Engineer: The target is the putative HTH-type transcriptional regulator YybR, from Pseudomonadota: MSTEIRSGCPIANTLDIVGDRWSLLILRDMFNGKKTFSEFLNSPEKITTSVLTVRLNQLSATGLVQKELYQSNPKRYQYLLTDQGRDMLPVLQEMCRWANKHMPETWVAPEKFMEKRT

The starting design is a 65-residue minibinder: DKERYVARFNRALELGRQKHGADNPRFRSIAALYTEAMSIAASSEMDDEERLELAIEEFAERVFN

A model of the two together, with the target as the first chain:
């Protein structure tokens, strides 16, 4: 199913998927090992359940995240990065480099996160 | 079950309306946000009770605290 696009610009098309205030933070948390809805709610930015629901559904629908049943009784779900989602890692790392350079009061990005590879 | 979670949400919504008044802008904004989230969770994934339970708990906390 195709979605309406604004142009052929790769930046614009990327923003249509992750250009809100929350999607890249969810991906950050997934790269740091979070997998469950309750874990994502424990973000320092304090995402609400309503926003998290919408963003996880969007990330799944666009192919960056896969929702997976990991327990049957009661049913419990986890969220995993797809190959496409994992390829966002260098984008996040460059955001950290840019932010630490120009906004030195931001947290220094952890070495473990900056050394990850796709 | 899903019906139990929806009934709990509707009860919290009614009690919040009684406490704050239906025309209170803060209550209306919070109620609309969580009503939309509950509808999305309920319609997309019938057995995703964790999302529903956490959404109800968060909404009740915001309404009563």
């Amino acid at each position: 199913m195709s979605t309406e696009i604004r142009s052929g610009c790769p930046i614009a098309n990327t923003l249509d998927i992750v250009g809100d205030r929350w999607s890249l933070l969810i991906l950050r948390d997934m790269f740091n090992g979070k997998k469950t809805f309750s874990e994502f709610l424990n973000s320092p930015e304090k995402i609400t359940t309503s926003v998290l629901t919408v963003r996880l559904n969007q990330l799944s629908a666009t192919g960056l995240v896969q929702k997976e049943l990991y327990q049957s009784n009661p049913k419990r779900y986890q969220y995993l990065l797809t190959d496409q989602g994992r390829d966002m890692l260098p984008v996040l790392q460059e955001m950290c480099r840019w932010a630490n350079k120009h906004m030195p009061e931001t947290w220094v990005a952890p070495e473990k996160f900056m050394e990850k590879r796709t | 079950d899903k019906e139990r979670y929806v009934a709990r949400f509707n009860r919290a919504l009614e009690l919040g309306r009684q406490k704050h008044g239906a025309d209170n802008p803060r209550f209306r904004s919070i109620a609309a946000l969580y009503t939309e989230a509950m509808s999305i969770a309920a319609s997309s994934e019938m057995d995703d009770e964790e999302r529903l339970e956490l959404a109800i708990e968060e909404f009740a906390e915001r309404v009563f605290n």

How does it sit on the target?

Analyst: It has no reliable placement, so its contacts can't be assigned. The structures and outcomes I describe are computed predictions, plausible but unchecked by measurement. I'll mark target residues as the target's; all others are the binder's.

Engineer: The first trial combines A41R in helix 2 with L54K and A55L in helix 3. Is it fair to say this outperforms the start?

Analyst: No, it is predicted to bind worse, and its position remains uncertain. It adds positive charge and moves a hydrophobic side chain along the helix, but no single change can be blamed.

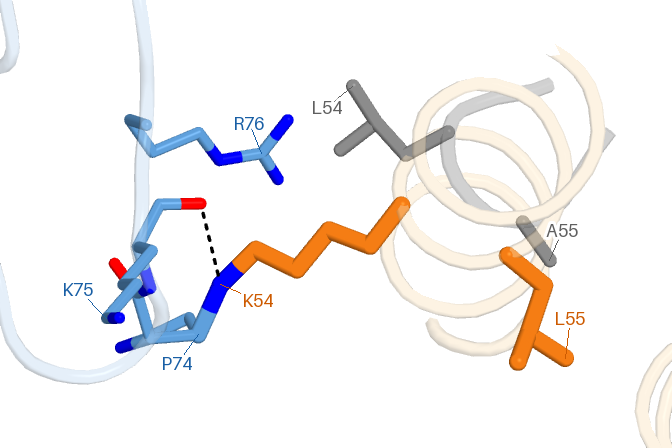
L54K and A55L near target P74, K75 and R76, with the old binder overlaid on the new pose, old side chains gray, new ones orange and target residues blue. Here and below, any dashes link polar atoms that lie close in one sampled model; the text counts only contacts that most of the models share.

Engineer: Tighter or looser binding after D47P, in the loop between those helices?

Analyst: Neither, really, in the prediction. Proline removes a charge and restricts the backbone, yet the binder still doesn't settle. The start remains the working design.

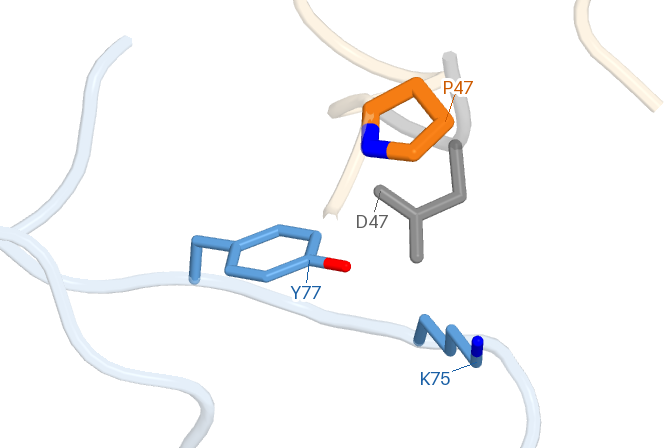
D47P with target K75 and Y77.

Engineer: Is a variant with I40K in helix 2, D47S in the loop and E50N in helix 3 worth pursuing?

Analyst: No, it is expected to bind worse. All three changes make the net charge more positive, but without a dependable placement I can't tie that to the loss.

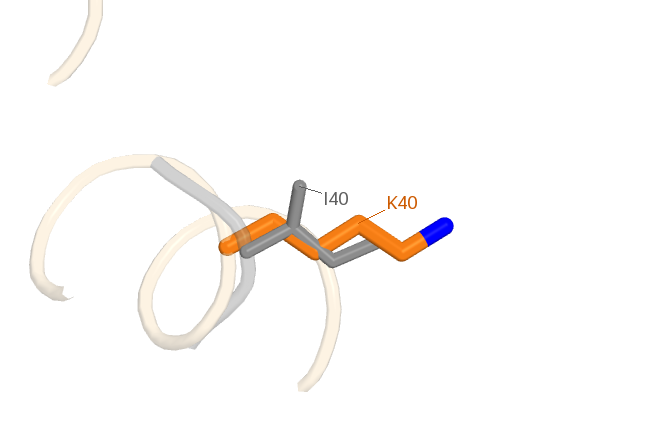
I40K, with the old binder overlaid on the new pose and no target residue close enough to draw.

Engineer: Say whether D47R alone raises binding.

Analyst: It doesn't; it lowers predicted binding, again with no clear placement. Since proline is tolerated here, the long, positive arginine may matter more than the missing aspartate.

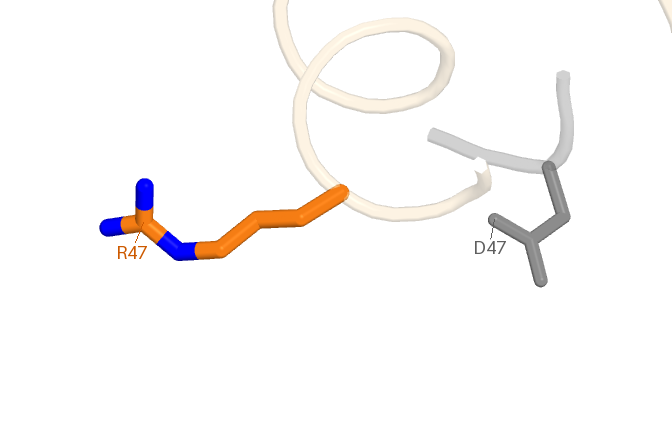
D47R, with the old binder overlaid on the new pose and no target residue within drawing range.

Engineer: Is E58S, in helix 3, an improvement or a regression?

Analyst: A predicted regression. There are no trustworthy contacts to explain it, though serine generally supports a helix less well than glutamate.

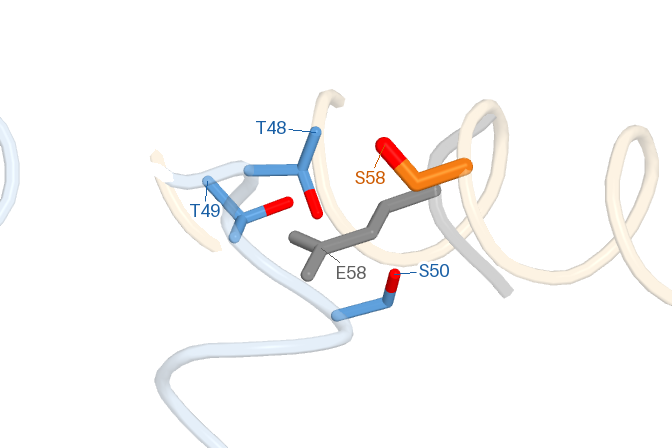
E58S near target T48, T49 and S50, with the old binder overlaid on the new pose.

Engineer: Is binding enhanced by L54Y?

Analyst: No, modelled binding is diminished. A broad aromatic ring may fit less well than leucine, but the placement is too uncertain to say where.

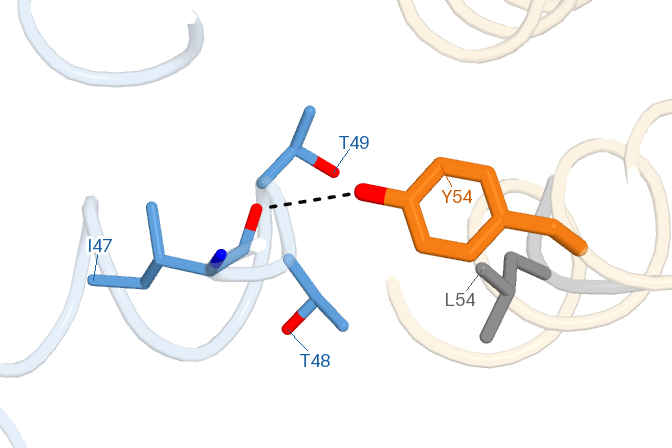
L54Y near target I47, T48 and T49, with the old binder overlaid on the new pose.

Engineer: Would you say E58L outperforms the working design?

Analyst: No, it is predicted to underperform, and the binder stays unplaced. Leucine suits helices, so its sharing serine's outcome suggests that glutamate's carboxylate matters.

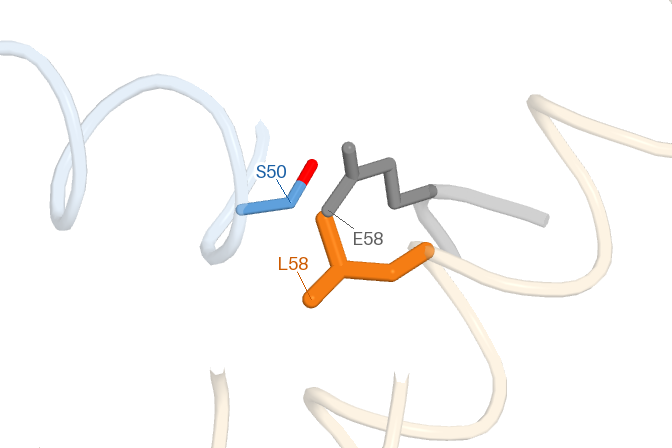
E58L near target S50, with the old binder overlaid on the new pose.

Engineer: Tighter or looser after A37H, in helix 2?

Analyst: Far tighter, as predicted, and this becomes the working design. The binder now has a defined position, with H37 against target S50, helix 3 along target F37 and T49, and the loop by target K75 and Y77. Histidine's reach may help it settle, though that contact hardly explains so large a gain.

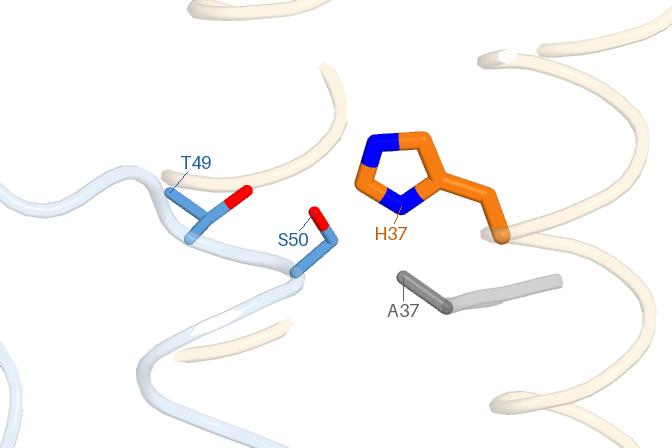
A37H with target T49 and S50.

Engineer: Next come M38I, R51L and E58D together. M38 has no consistent target contact, R51 rests on target F37 and T53, and E58 lies against target T48 and T49, hydrogen-bonding to the latter's backbone and side chain. Is this worth pursuing?

Analyst: No, it is predicted to bind far worse and loses its defined position. Aspartate may be too short to keep glutamate's hydrogen bonds, and beta-branched isoleucine may disturb helix 2, but the trial doesn't separate the three changes.

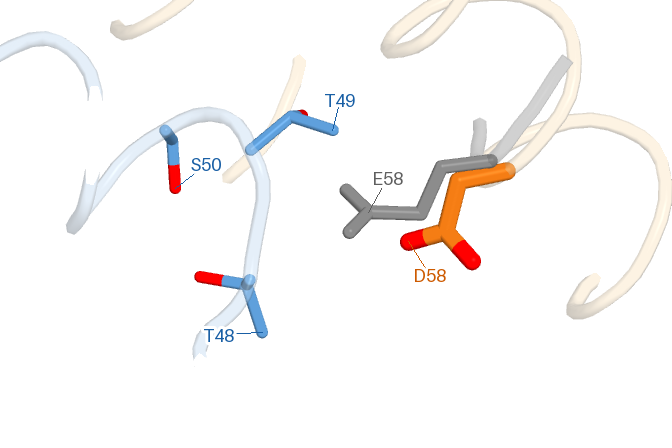
E58D near target T48, T49 and S50, with the variant overlaid on the earlier design's pose.

Engineer: A55 in helix 3 only grazes target T49. Say whether A55I raises binding.

Analyst: It doesn't; computed binding falls sharply. Isoleucine makes fuller contact with target T49, so the contacts alone don't explain the loss. Its branched bulk may crowd the spot where E58 also meets the target.

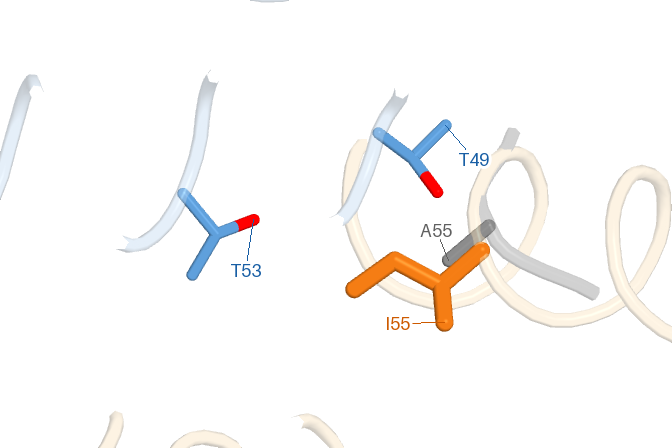
A55I with target T49 and T53.

Engineer: D47 now sits against target K75 and Y77, with a salt bridge to the lysine and a hydrogen bond to the tyrosine. Is D47A an improvement or a regression?

Analyst: A large predicted regression, leaving no reliable placement. Alanine's methyl group can make neither polar interaction, so this working design probably depends on them to hold its loop against the target.

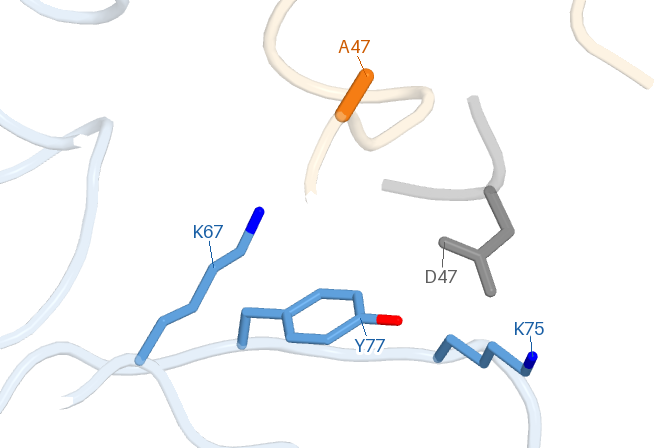
D47A near target K67, K75 and Y77, with the variant overlaid on the earlier design's pose.

Engineer: L33 in helix 2 just brushes target S50. Does L33D enhance binding?

Analyst: No, expected binding is greatly diminished, and the placement becomes uncertain. With so little target contact at stake, the cause may lie within the binder: aspartate is poor at forming helices and can't replace hydrophobic packing.

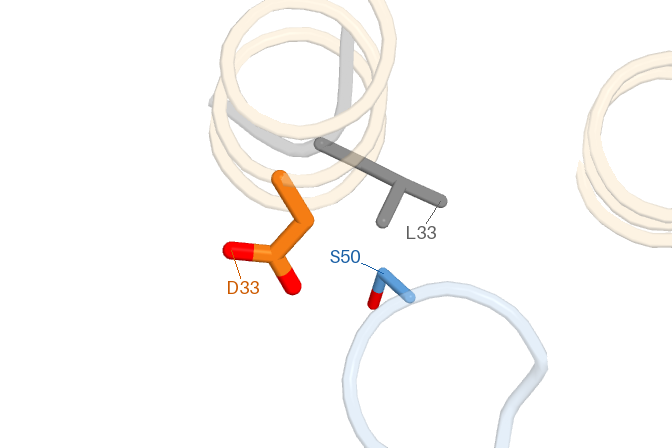
L33D near target S50, with the variant overlaid on the earlier design's pose.

Engineer: E49, early in helix 3, has a glancing contact with target P74. Is it fair to say E49V outperforms the working design?

Analyst: No, it is predicted to underperform badly, with no settled position. That faint contact doesn't account for it. An acidic residue often stabilizes the beginning of a helix, and valine may give up that support.

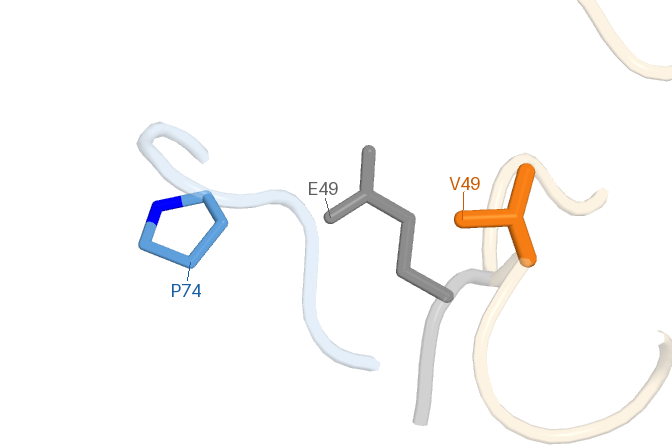
E49V with target P74.

Engineer: Now take A41E, D47A and R51A. A41 has no lasting target contact, D47 holds target K75 and Y77, and R51 lies on target F37 and T53. Tighter or looser?

Analyst: Tighter in the prediction, so all three join H37 in the working design. E41 forms a salt bridge with target K67, A47 only skims target K75 and Y77, and A51 keeps contact with target F37. Helix 2 engages differently too: H37 gains packing against target T49 and hydrogen bonds to target T49 and T53, while E36 and I40 let go of target S50.

D47A alone is very costly, so its companions appear to compensate. The new salt bridge may replace the old one, and a smaller residue at 51 may allow a closer fit, but neither is tested separately.

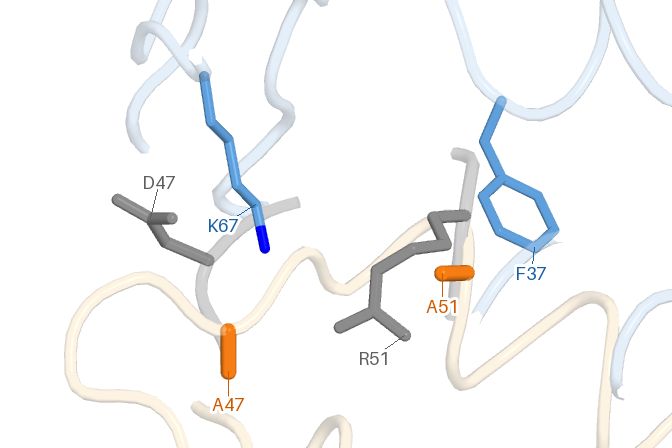
D47A and R51A near target F37 and K67, with the old binder overlaid on the new pose.

Engineer: Consider I40F, A47E and E58L. I40 lightly touches target T53 and N57, A47 skims target K75 and Y77, and E58 still meets target T48 and hydrogen-bonds to target T49. Worth pursuing?

Analyst: No, modelled binding is far worse, and the binder can't be placed with confidence. Leucine can't make E58's hydrogen bonds, and E58L alone also hurts the starting design. The other two changes may add to the damage.

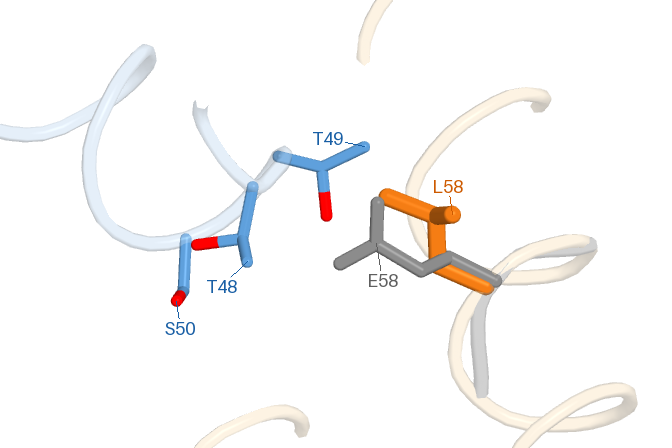
E58L near target T48, T49 and S50, with the variant overlaid on the earlier design's pose.

Engineer: L54 nestles against target F37, S38 and L41. Say whether L54F raises binding.

Analyst: It doesn't; predicted binding drops steeply. Phenylalanine touches the same residues, but H37 loses its hydrogen bonds to the side chains of target T49 and T53, along with its packing against the latter. The larger, rigid ring may shift how the binder sits.

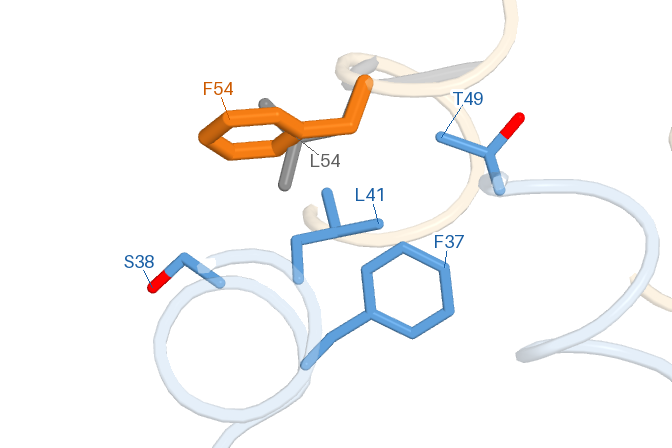
L54F with target F37, S38, L41 and T49.

Engineer: H37 contacts target T49, S50 and T53, hydrogen-bonding to both threonines and to the backbone of target T49. Is H37A, which restores the starting residue, an improvement or a regression?

Analyst: A large predicted improvement, and it becomes the working design. A37 sits against target S50 and T53, Y34 now meets target S50, and I40 settles onto target T53 and N57. The small side chain probably lets more of helix 2 lie against the target. Hydrogen bonds come at the cost of stripping water from polar groups, so giving them up for better packing can pay. The preference at 37 seems to depend on the residues at 41, 47 and 51.

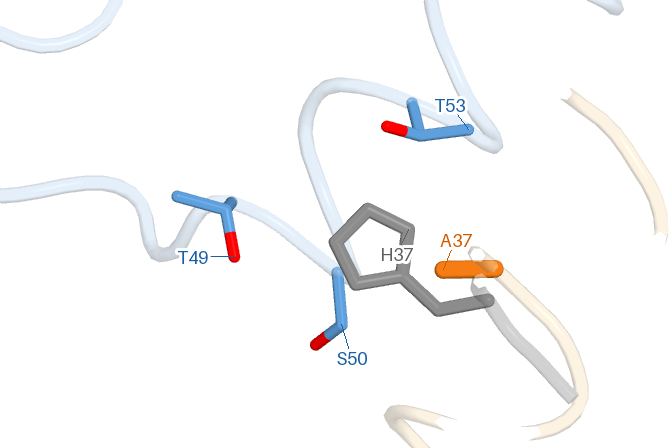
H37A with target T49, S50 and T53.

Engineer: A51 rests on target F37. Is binding enhanced by A51M?

Analyst: No, it is predicted to be diminished. Methionine keeps target F37 and reaches target T53, and E41 gains a hydrogen bond to target N57, but I40 loses its packing against target T53. A long side chain here may compete with helix 2 for the same surface.

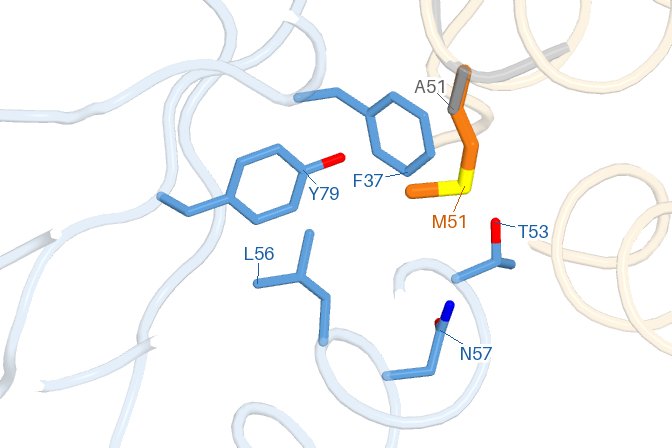
A51M with target F37, T53, L56, N57 and Y79.

Engineer: With alanine at 37, L54 still lies against target F37, S38 and L41. Would you say L54F outperforms this working design?

Analyst: No, it underperforms in the prediction. F54 keeps those neighbours and E50 gains contact with target F37, so the contacts don't explain the drop. Losing H37's hydrogen bonds can't be the whole trouble with phenylalanine; leucine's shape probably suits this patch better.

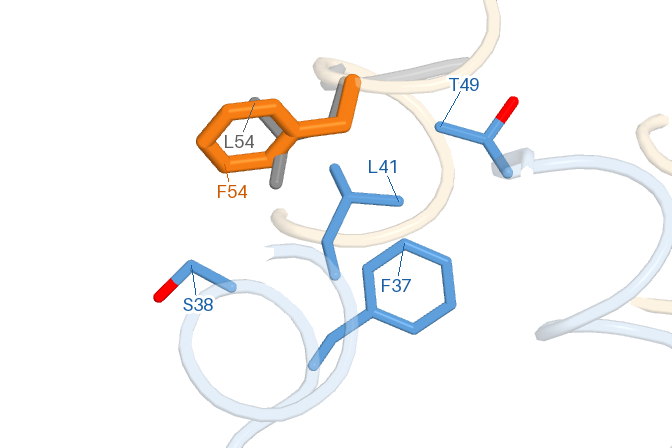
L54F in the A37 background, with target F37, S38, L41 and T49.

Engineer: Which design ranks best overall?

Analyst: The one that differs from the start by A41E, D47A and R51A, with alanine back at 37. It is predicted to bind far better than the start, through a confidently modelled interface: DKERYVARFNRALELGRQKHGADNPRFRSIAALYTEAMSIEASSEMADEEALELAIEEFAERVFN

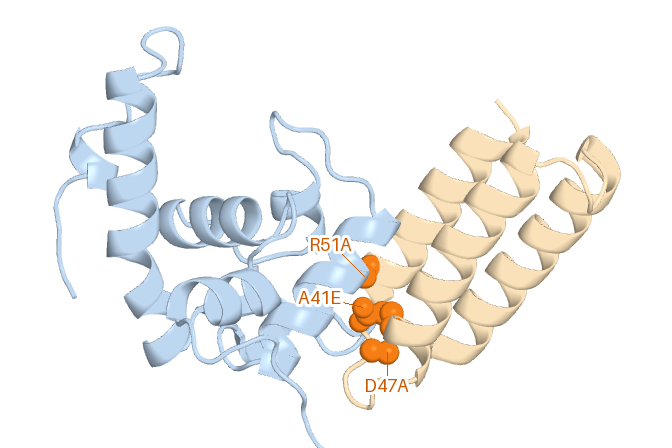
The whole final complex, with the target pale blue, the binder pale orange and side chains that differ from the start as orange spheres.

Engineer: What does this target want from a binder?

Analyst: The predictions favor a compact nonpolar centre with acidic residues around it. On helix 3, that means leucine at 54 against target F37, S38 and L41, alanine at 51 against target F37, and glutamate at 58 to hydrogen-bond to target T49. On helix 2, once the three retained changes are present, they favor alanine at 37, with Y34 and I40 extending the packing across target S50, T53 and N57.

Around that centre, E41 pairs with target K67, and E50 pairs with target R76 while hydrogen-bonding to target S38. In the loop, M46 and D48 lie against target Y77, with M46's backbone bonding to target K67 and D48 to target Y79. E49 meets target P74 and bonds to the backbone of target K75. Y34, M46 and D48 are never varied, and positions 40, 41 and 50 change only in combinations, so their individual roles rest mainly on the modelled contacts.

The predictions disfavor aromatic rings at 54, methionine at 51, added bulk at 55, aspartate at 33, valine at 49 and every replacement tried for E58. They accept alanine at 47 alongside E41 and A51, but not alone. Above all, they favor side chains that let both helices sit against the target together over larger ones that add a local contact.